Antibody Fv variants against a Bacteroides pyrophosphokinase

The surface covered by this antibody Fv was a stretch of helix and adjoining loops, mixing charged and polar side chains with exposed leucines. It belonged to the target, 2-amino-4-hydroxy-6-hydroxymethyldihydropteridine pyrophosphokinase from Bacteroides graminisolvens. All structures and binding effects here were computed, and none was measured.

Target sequence: MNTCIICLGSNDGREQNLQLARERLTEIYPSVRFSEAYLTAAEGLQNPSPFLNQVAVVHTRQTAHEVRATLKELEREAGRLPAHKQLEVIKLDADLLQFNDRVLKPADMQRSYVQRGMAQVMTNE

Starting Fv: VH: QITLKESGPTLVKPTQTLTLTCTFSGFSMSDDNQVVSWIRQPPGKALEWLASIHNNDKKGYNPSLKSRLTVTKDTSKNQVVLTMTNMDPVDTATYYCARATLDELGYWGQGTLVTVSS VL: DIQMTQSPSSLSTSVGDRVTITCRASQDIHKDLAWYQQKPGKAPKLLIYDASSLESGVASRFSGSGSGTDFTFTISSLQPEDVATYFCQQTWRKVPTFGQGTKLEIK

Predicted complex (target, then binder):
């Protein structure tokens, strides 16, 4: 079984799109656990809409590649278009941050809301 | 069937303001998840993204041109309008509107050539 | 902004030949790259998205490959109706940018 740390984020339809993500991840990964959701300010964007973020832990036999493919499809189900980048609209970001001991996104892992979320979901390991 | 068509002046003098209208059919800006973009192409040169507008009225502008650009929509008329101030001869180009899809810019208008000259 | 560099700038070859056009991004764009065909006086036509996915209704002789910074567009057997300018587009960052294009002609 592989342990995956996932971060969910949204600045458009935040509550609805995180709810969709939680429901879909629960269907796909029965072991999934979620942190509380954390509202954070947008930084470095012209769109000032705040982000709602949530950490998830998943245990799966899937490879990191297969997990990333699943998360990509989840983003598409939330209605993400390539053109949303031009608008700084994020209906859903679903990022694989860590796979077992391998940190895939070190900068993201250092964010305070990620650290707090991880503490919540890893306590019950 | 999705179609888009650009309309507006074909000749503009330097310093004037250009206003172009994209009229479309086969979708509505009242529909969820709609993005319309403006792109221009100077004769013999690369395409350049100008602006985009979402059905929820979020907008994006090319930073190099942002001070000169305004994009708006009129949902009841199925129109998106681009305004570009302080036109210069280097702004001579064919201007296109396009609808974004999951597959990038899948639907384009025929384009309108705008010449900026004395 | 991410610069997109195409090579060659023009190409003249024979009907039935294999055509290869390359596109290089100034930074990693993963697979967020599209290929367009543009005939004189016409709007661009999307052929390939996500570096290698063929747009619906596009002939199977067109293909794309690559990831990261180096991308390739291929016509397996050139047809007379393929005379056009071809260019790539990245959508990895907020500002989409386009290659200058490759003008394809028949000898």
């Amino acid at each position: 079984m592989n342990t995956c740390i996932i971060c969910l984020g949204s600045n458009d339809g935040r509550e609805q799109n995180l709810q969709l993500a939680r429901e879909r991840l629960t269907e796909i990964y029965p072991s999934v656990r979620f942190s509380e959701a954390y509202l954070t300010a947008a930084e470095g964007l012209q769109n000032p809409s705040p982000f709602l973020n949530q950490v998830a832990v998943v245990h799966t036999r899937q490879t990191a590649h297969e997990v990333r493919a699943t998360l990509k499809e989840l983003e598409r189900e939330a209605g993400r278009l390539p053109a949303h980048k031009q608008l700084e609209v994020i209906k859903l970001d679903a990022d694989l941050l860590q796979f077992n001991d391998r940190v895939l996104k070190p900068a993201d892992m250092q964010r305070s809301y990620v650290q707090r979320g991880m503490a919540q979901v890893m306590t019950n390991e | 069937q999705i179609t888009l068509k650009e309309s507006g002046p074909t000749l503009v003098k330097p310093t004037q303001t250009l206003t172009l209208t994209c009229t479309f059919s086969g979708f509505s800006m009242s529909d969820d998840n709609q993005v319309v973009s403006w792109i221009r192409q100077p004769p013999g040169k690369a395409l350049e993204w100008l602006a985009s507008i979402h059905n929820n009225d979020k907008k994006g502008y090319n930073p190099s041109l942002k001070s000169r650009l305004t994009v708006t929509k009129d949902t009841s008329k199925n129109q998106v309008v681009l305004t570009m101030t302080n036109m210069d001869p280097v702004d001579t180009a064919t201007y296109y509107c396009a609808r974004a899809t999951l597959d990038e810019l899948g639907y384009w208008g025929q384009g309108t050539l705008v010449t900026v000259s004395s | 902004d991410i610069q997109m560099t195409q090579s060659p700038s023009s190409l003249s070859t024979s009907v039935g030949d294999r055509v290869t056009i390359t596109c290089r991004a100034s930074q990693d764009i993963h697979k967020d790259l599209a290929w367009y065909q543009q005939k004189p006086g016409k709007a661009p036509k999307l052929l390939i998205y996500d570096a290698s996915s063929l747009e619906s209704g596009v002939a199977s002789r067109f293909s794309g490959s690559g990831s990261g910074t180096d991308f390739t567009f291929t016509i397996s057997s050139l047809q007379p109706e393929d005379v056009a300018t071809y260019f790539c587009q990245q959508t990895w960052r907020k500002v989409p940018t386009f290659g200058q294009g490759t003008k394809l002609e028949i000898k």

Binder residues carry HC or LC, for heavy or light chain, and unprefixed residues belong to the target. Numbering runs sequentially along each chain. Each mutant was built on and compared with the parent sequence, the best design up to that point.

Basically, HC Lys58 to Arg with LC Lys31 to Asp pushed predicted binding upward. In CDR-H2, the arginine still lay against Asn47 and Val89 but lost the hydrogen bond to Ser49. In CDR-L1, the aspartate formed a salt bridge with Lys72, whereas the lysine had lacked a steady partner. HC Asp103 also paired with Arg76. Better charge matching probably helped, though neither replacement was isolated. Both were carried forward.

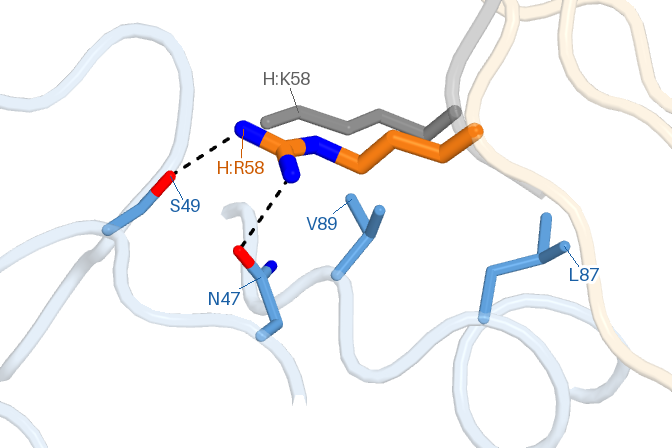
HC Lys58 to Arg, with the old side chain gray, the new one orange, and target Asn47, Ser49, Leu87 and Val89 blue. Only one of the repeated predictions is pictured each time, with dashes for its possible hydrogen bonds; the discussion ignores those that don't recur across predictions.

The binder with HC Asn33 to Leu was expected to bind far less avidly than the parent sequence. This CDR-H1 asparagine had hydrogen-bonded to His84 and the Gly79 backbone while resting against Leu81 and Lys91. The mutant could not be placed reliably on the target, plausibly because leucine, though similar in size, makes no side-chain hydrogen bonds.

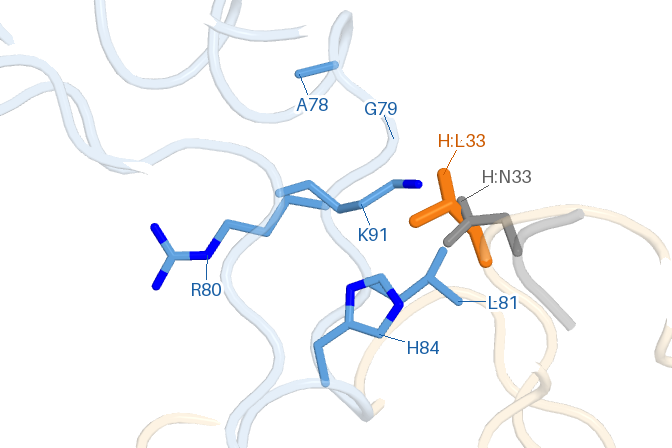
HC Asn33 to Leu, overlaid on the parent pose near target Gly79, Leu81, His84 and Lys91.

For HC Val35 to Gln with HC Lys59 to Tyr, the predicted outcome was a large loss of affinity. The CDR-H1 valine had sat against Ala83 and Leu87, while the CDR-H2 lysine only grazed Leu87. No trustworthy complex emerged. A longer, polar glutamine may have suited that nonpolar spot poorly, but the tyrosine could also have contributed.

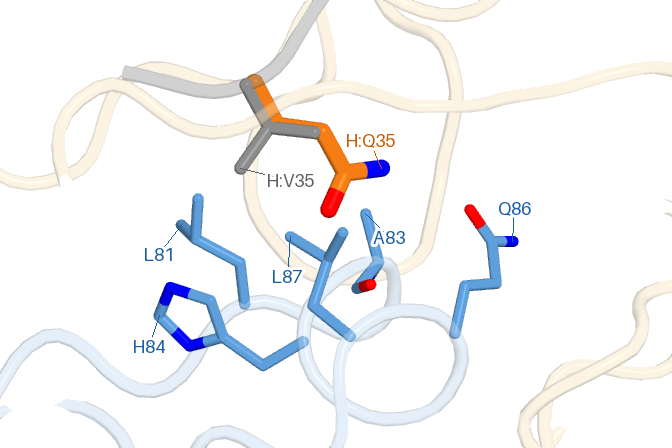
HC Val35 to Gln, overlaid on the parent pose near target Leu81, Ala83 and Leu87.

With LC Tyr49 to Leu and LC Asp50 to Arg, the models suggested the binder might well bind less avidly. The framework tyrosine's light touch on Arg76 disappeared. In CDR-L2, a salt bridge to Lys72 gave way to a positive charge near Arg76, making repulsion a reasonable suspect.

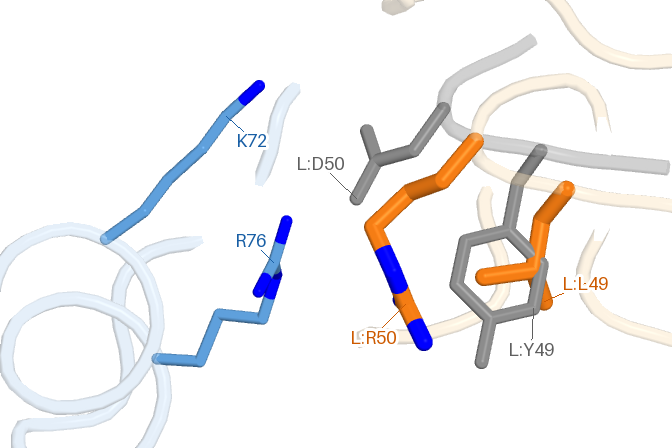
LC Asp50 to Arg and LC Tyr49 to Leu, with target Lys72 and Arg76.

LC Lys94 to Asp pushed computed binding downward. The CDR-L3 lysine had lain along Gln86 and paired with Glu88, whereas the short aspartate merely brushed Gln86. HC Ser52 also lost its hydrogen bond to Gln86. HC Arg58 took up Glu88, but apparently this and other new contacts did not compensate.

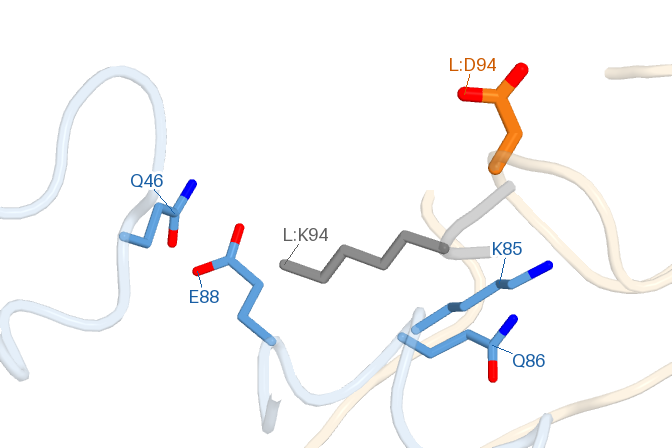
LC Lys94 to Asp, with target Gln46, Lys85, Gln86 and Glu88.

The mutant carrying HC Asp32 to Gln and LC Tyr49 to Ile was predicted to bind much less avidly than the parent sequence. Neutralizing the CDR-H1 aspartate removed its salt bridge to Lys91, while the isoleucine skimmed Arg76 as the tyrosine had. The lost charge pair was the visible cost, although an effect of the framework replacement could not be excluded.

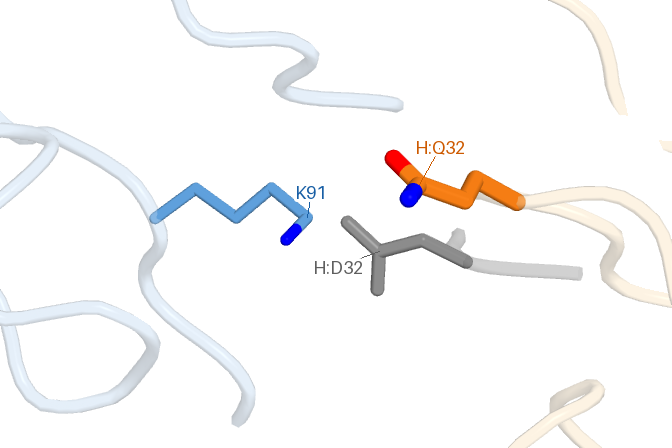
HC Asp32 to Gln, with target Lys91.

For HC Val35 to Trp with HC His54 to Ile, the prediction was a steep drop in affinity. Both original side chains had leaned on Leu87, and the valine also on Ala83. The mutant found no dependable binding orientation. An indole may simply have been too large for the valine's space, though its effect was not separated from the isoleucine's.

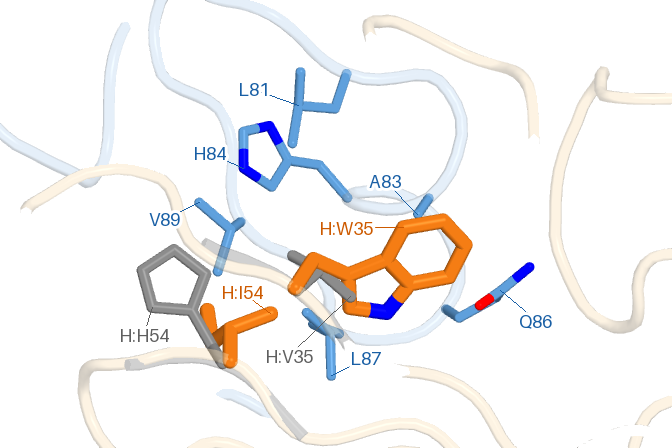
HC Val35 to Trp and HC His54 to Ile, overlaid on the parent pose near target Ala83, His84 and Leu87.

With LC His30 to Glu and LC Arg93 to Ala, the calculations indicated that the binder might well bind more avidly. Neither original residue had held a steady target contact. The CDR-L1 glutamate now just reached Lys105, and the CDR-L3 alanine brushed Lys85. Elsewhere, HC Val35 settled against Leu81, HC Leu102 against Arg76 and LC Asp50 against Lys72. A more negative light chain probably suited this basic patch, and both replacements joined the parent sequence.

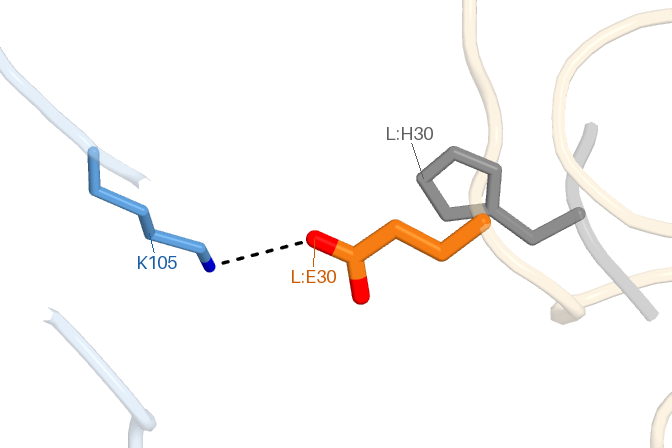
LC His30 to Glu, with target Lys105.

LC Glu30 to Pro with LC Asp32 to Gly moved modelled binding downward. CDR-L1 lost its approach to Lys105 and the aspartate's salt bridges to Lys72 and Lys85, and the backbone hydrogen bond from LC Thr91 to Lys85 went too. Lost charge was a likely cause, although proline and glycine could also have reshaped the loop.

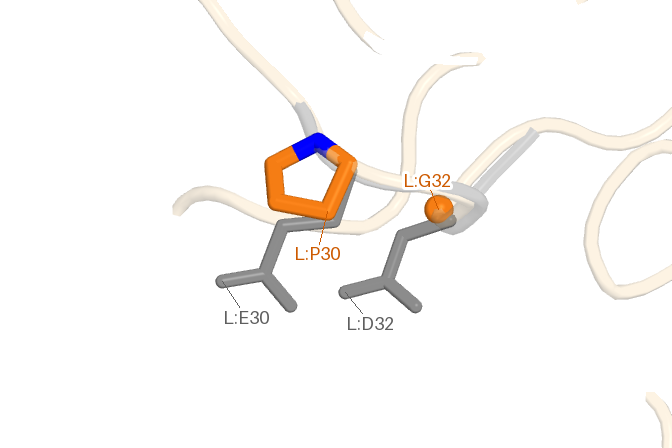
LC Asp32 to Gly and LC Glu30 to Pro, with the parent binder laid onto the mutant's pose.

The binder with HC Ser37 to Trp and HC Ile53 to His was expected to hold the target far more weakly than the parent sequence. The serine had only just reached Gln86, and the isoleucine Leu87. No convincing complex was obtained. Such marginal contacts did not explain the loss, so disturbed packing within the Fv was a possibility.

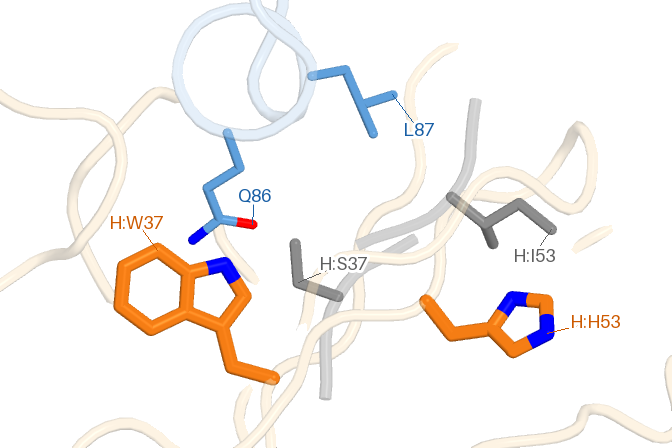
HC Ser37 to Trp and HC Ile53 to His, with target Gln86 and Leu87.

For LC Asp32 to Gly with LC Lys94 to Pro, the computed outcome was a large loss of affinity. Glycine again gave up Lys72 and Lys85, while proline abandoned the Glu88 salt bridge and only grazed Lys85 and Gln86. HC Leu102 also let go of Arg76. Stripping charge pairs from CDR-L1 and CDR-L3 together probably compounded the damage.

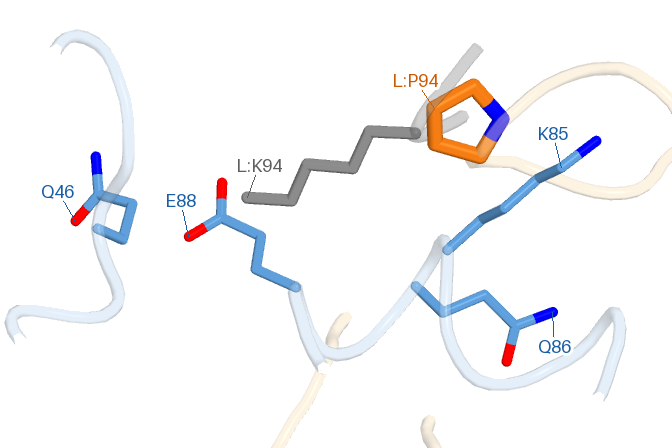
LC Lys94 to Pro, with target Gln46, Lys85, Gln86 and Glu88.

With HC His54 to Leu, the prediction was that the binder might well bind more avidly. The CDR-H2 histidine had rested on Leu87, whereas the leucine lightly touched His84, Leu87 and Val89. These contacts did not account for the gain, though leucine may have been cheaper to desolvate beside nonpolar neighbors. The replacement was carried forward.

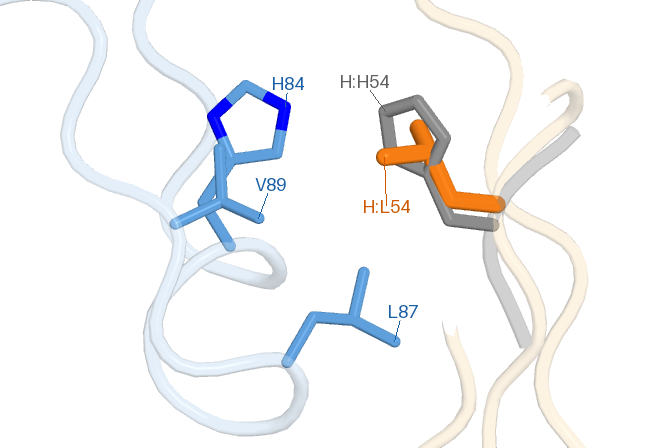
HC His54 to Leu, with target His84, Leu87 and Val89.

Basically, LC Asp50 to Leu left predicted binding about where it was. The salt bridge to Lys72 gave way to glancing contacts with Lys72 and Arg76, perhaps tolerated because CDR-L1 aspartates also served Lys72. This suggested that the earlier mutant with arginine here had suffered from the added positive charge or from losing LC Tyr49. The parent sequence kept its aspartate.

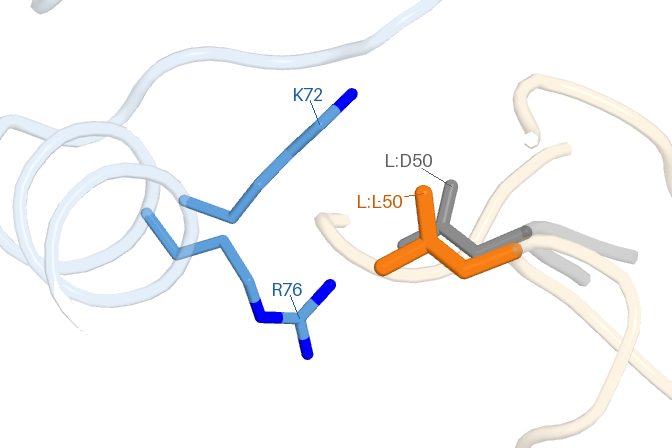
LC Asp50 to Leu, with target Lys72 and Arg76.

The binder with HC Ala100 to Phe was predicted to bind far less avidly than the parent sequence. This CDR-H3 alanine had sat just within reach of Leu81 and Ala83. The ring pressed against Ala83, but HC Asn33, HC Val35 and HC Leu102 all lost their packing with Leu81, as though the added bulk had wedged the surfaces apart.

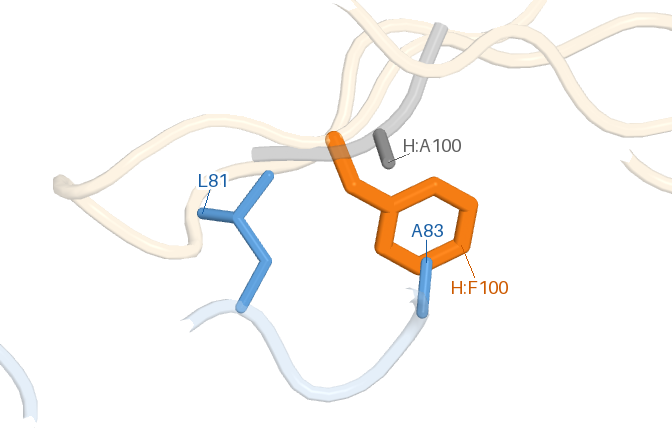
HC Ala100 to Phe, with target Leu81 and Ala83.

For HC Gly60 to Tyr with LC Asp32 to Ile, the modelled result was a severe loss of affinity. The CDR-H2 glycine had skirted Gln86 and Leu87, and the aspartate had paired with Lys72 and Lys85. The mutant's placement was uncertain, so crowding by tyrosine and the missing negative charge both remained possible explanations.

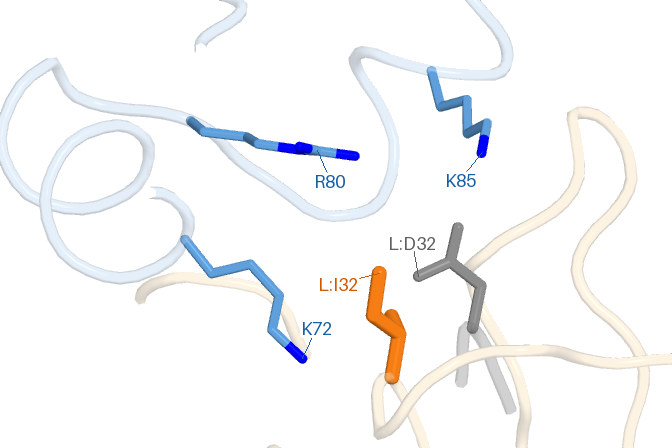
LC Asp32 to Ile, with target Lys72, Arg80 and Lys85.

With HC Arg58 to Ile, the models implied that binding might well weaken. In this parent sequence the arginine lay across Asn47, Leu87 and Val89, hydrogen-bonded to the Leu87 backbone and paired with Glu88. Isoleucine retained only Val89, and the bond from HC Ser52 to Gln86 disappeared. The position seemed to reward reach and a charged tip.

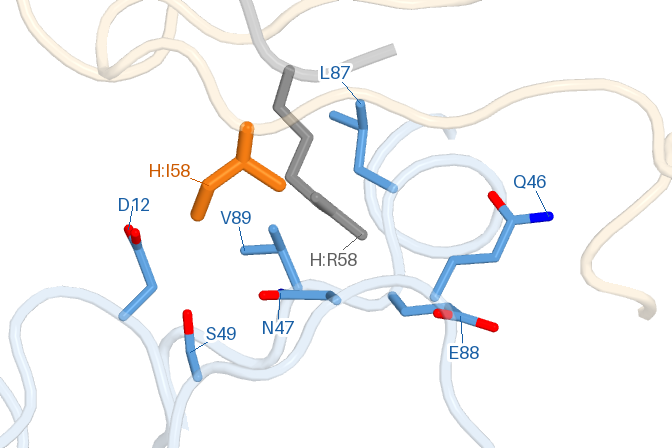
HC Arg58 to Ile, with target Asn47, Leu87, Glu88 and Val89.

HC Ser52 to Ile with HC Arg58 to Phe drove predicted binding sharply downward. In CDR-H2, the isoleucine met Ala83, Gln86 and Leu87 but could not reproduce the serine's hydrogen bond to Gln86. The phenylalanine kept only Val89, and HC Val35 lost Leu87. Nonpolar bulk appeared to be a poor substitute for these polar interactions.

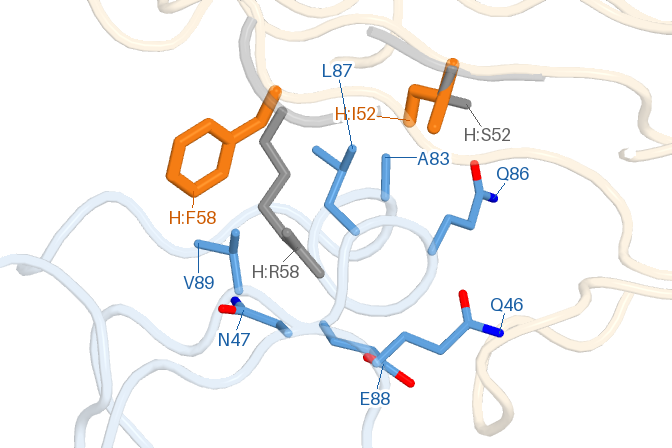
HC Arg58 to Phe and HC Ser52 to Ile, with target Ala83, Gln86, Leu87, Glu88 and Val89.

The best design overall combined HC Lys58 to Arg, HC His54 to Leu, LC His30 to Glu, LC Lys31 to Asp and LC Arg93 to Ala. Its predicted binding was far better than that of the starting Fv, and its interface was modelled with confidence.

Final Fv: VH: QITLKESGPTLVKPTQTLTLTCTFSGFSMSDDNQVVSWIRQPPGKALEWLASILNNDRKGYNPSLKSRLTVTKDTSKNQVVLTMTNMDPVDTATYYCARATLDELGYWGQGTLVTVSS VL: DIQMTQSPSSLSTSVGDRVTITCRASQDIEDDLAWYQQKPGKAPKLLIYDASSLESGVASRFSGSGSGTDFTFTISSLQPEDVATYFCQQTWAKVPTFGQGTKLEIK

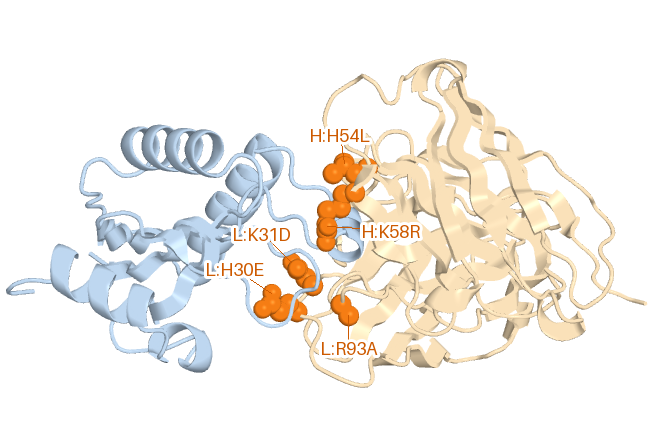
The final complex, with the target pale blue, the binder pale orange and the side chains that differ from the start as orange spheres.

At the center of the site, the predictions favored a close fit around Leu81 and Leu87, using modest nonpolar side chains at HC Val35 and HC Leu102, a small HC Ala100, and leucine over histidine at HC position 54. Around that core they favored compact hydrogen-bonding residues, with HC Asn33 facing Gly79 and His84, and HC Ser52 facing Gln86. HC Trp49 and LC Pro96 also rested against Gln86, while the backbone of LC Thr91 and LC Trp92 held Lys85.

Toward the rim, they favored complementary charge: acidic residues at LC positions 30 to 32 for Lys105, Lys72 and Lys85, HC Asp103 for Arg76, and the long, basic HC Arg58 and LC Lys94 for Glu88. LC Asp50 appeared dispensable. They disfavored bulky rings in the center, nonpolar substitutes for the hydrogen-bonding residues and positive charge facing the basic patch, although several of these lessons rested on paired replacements.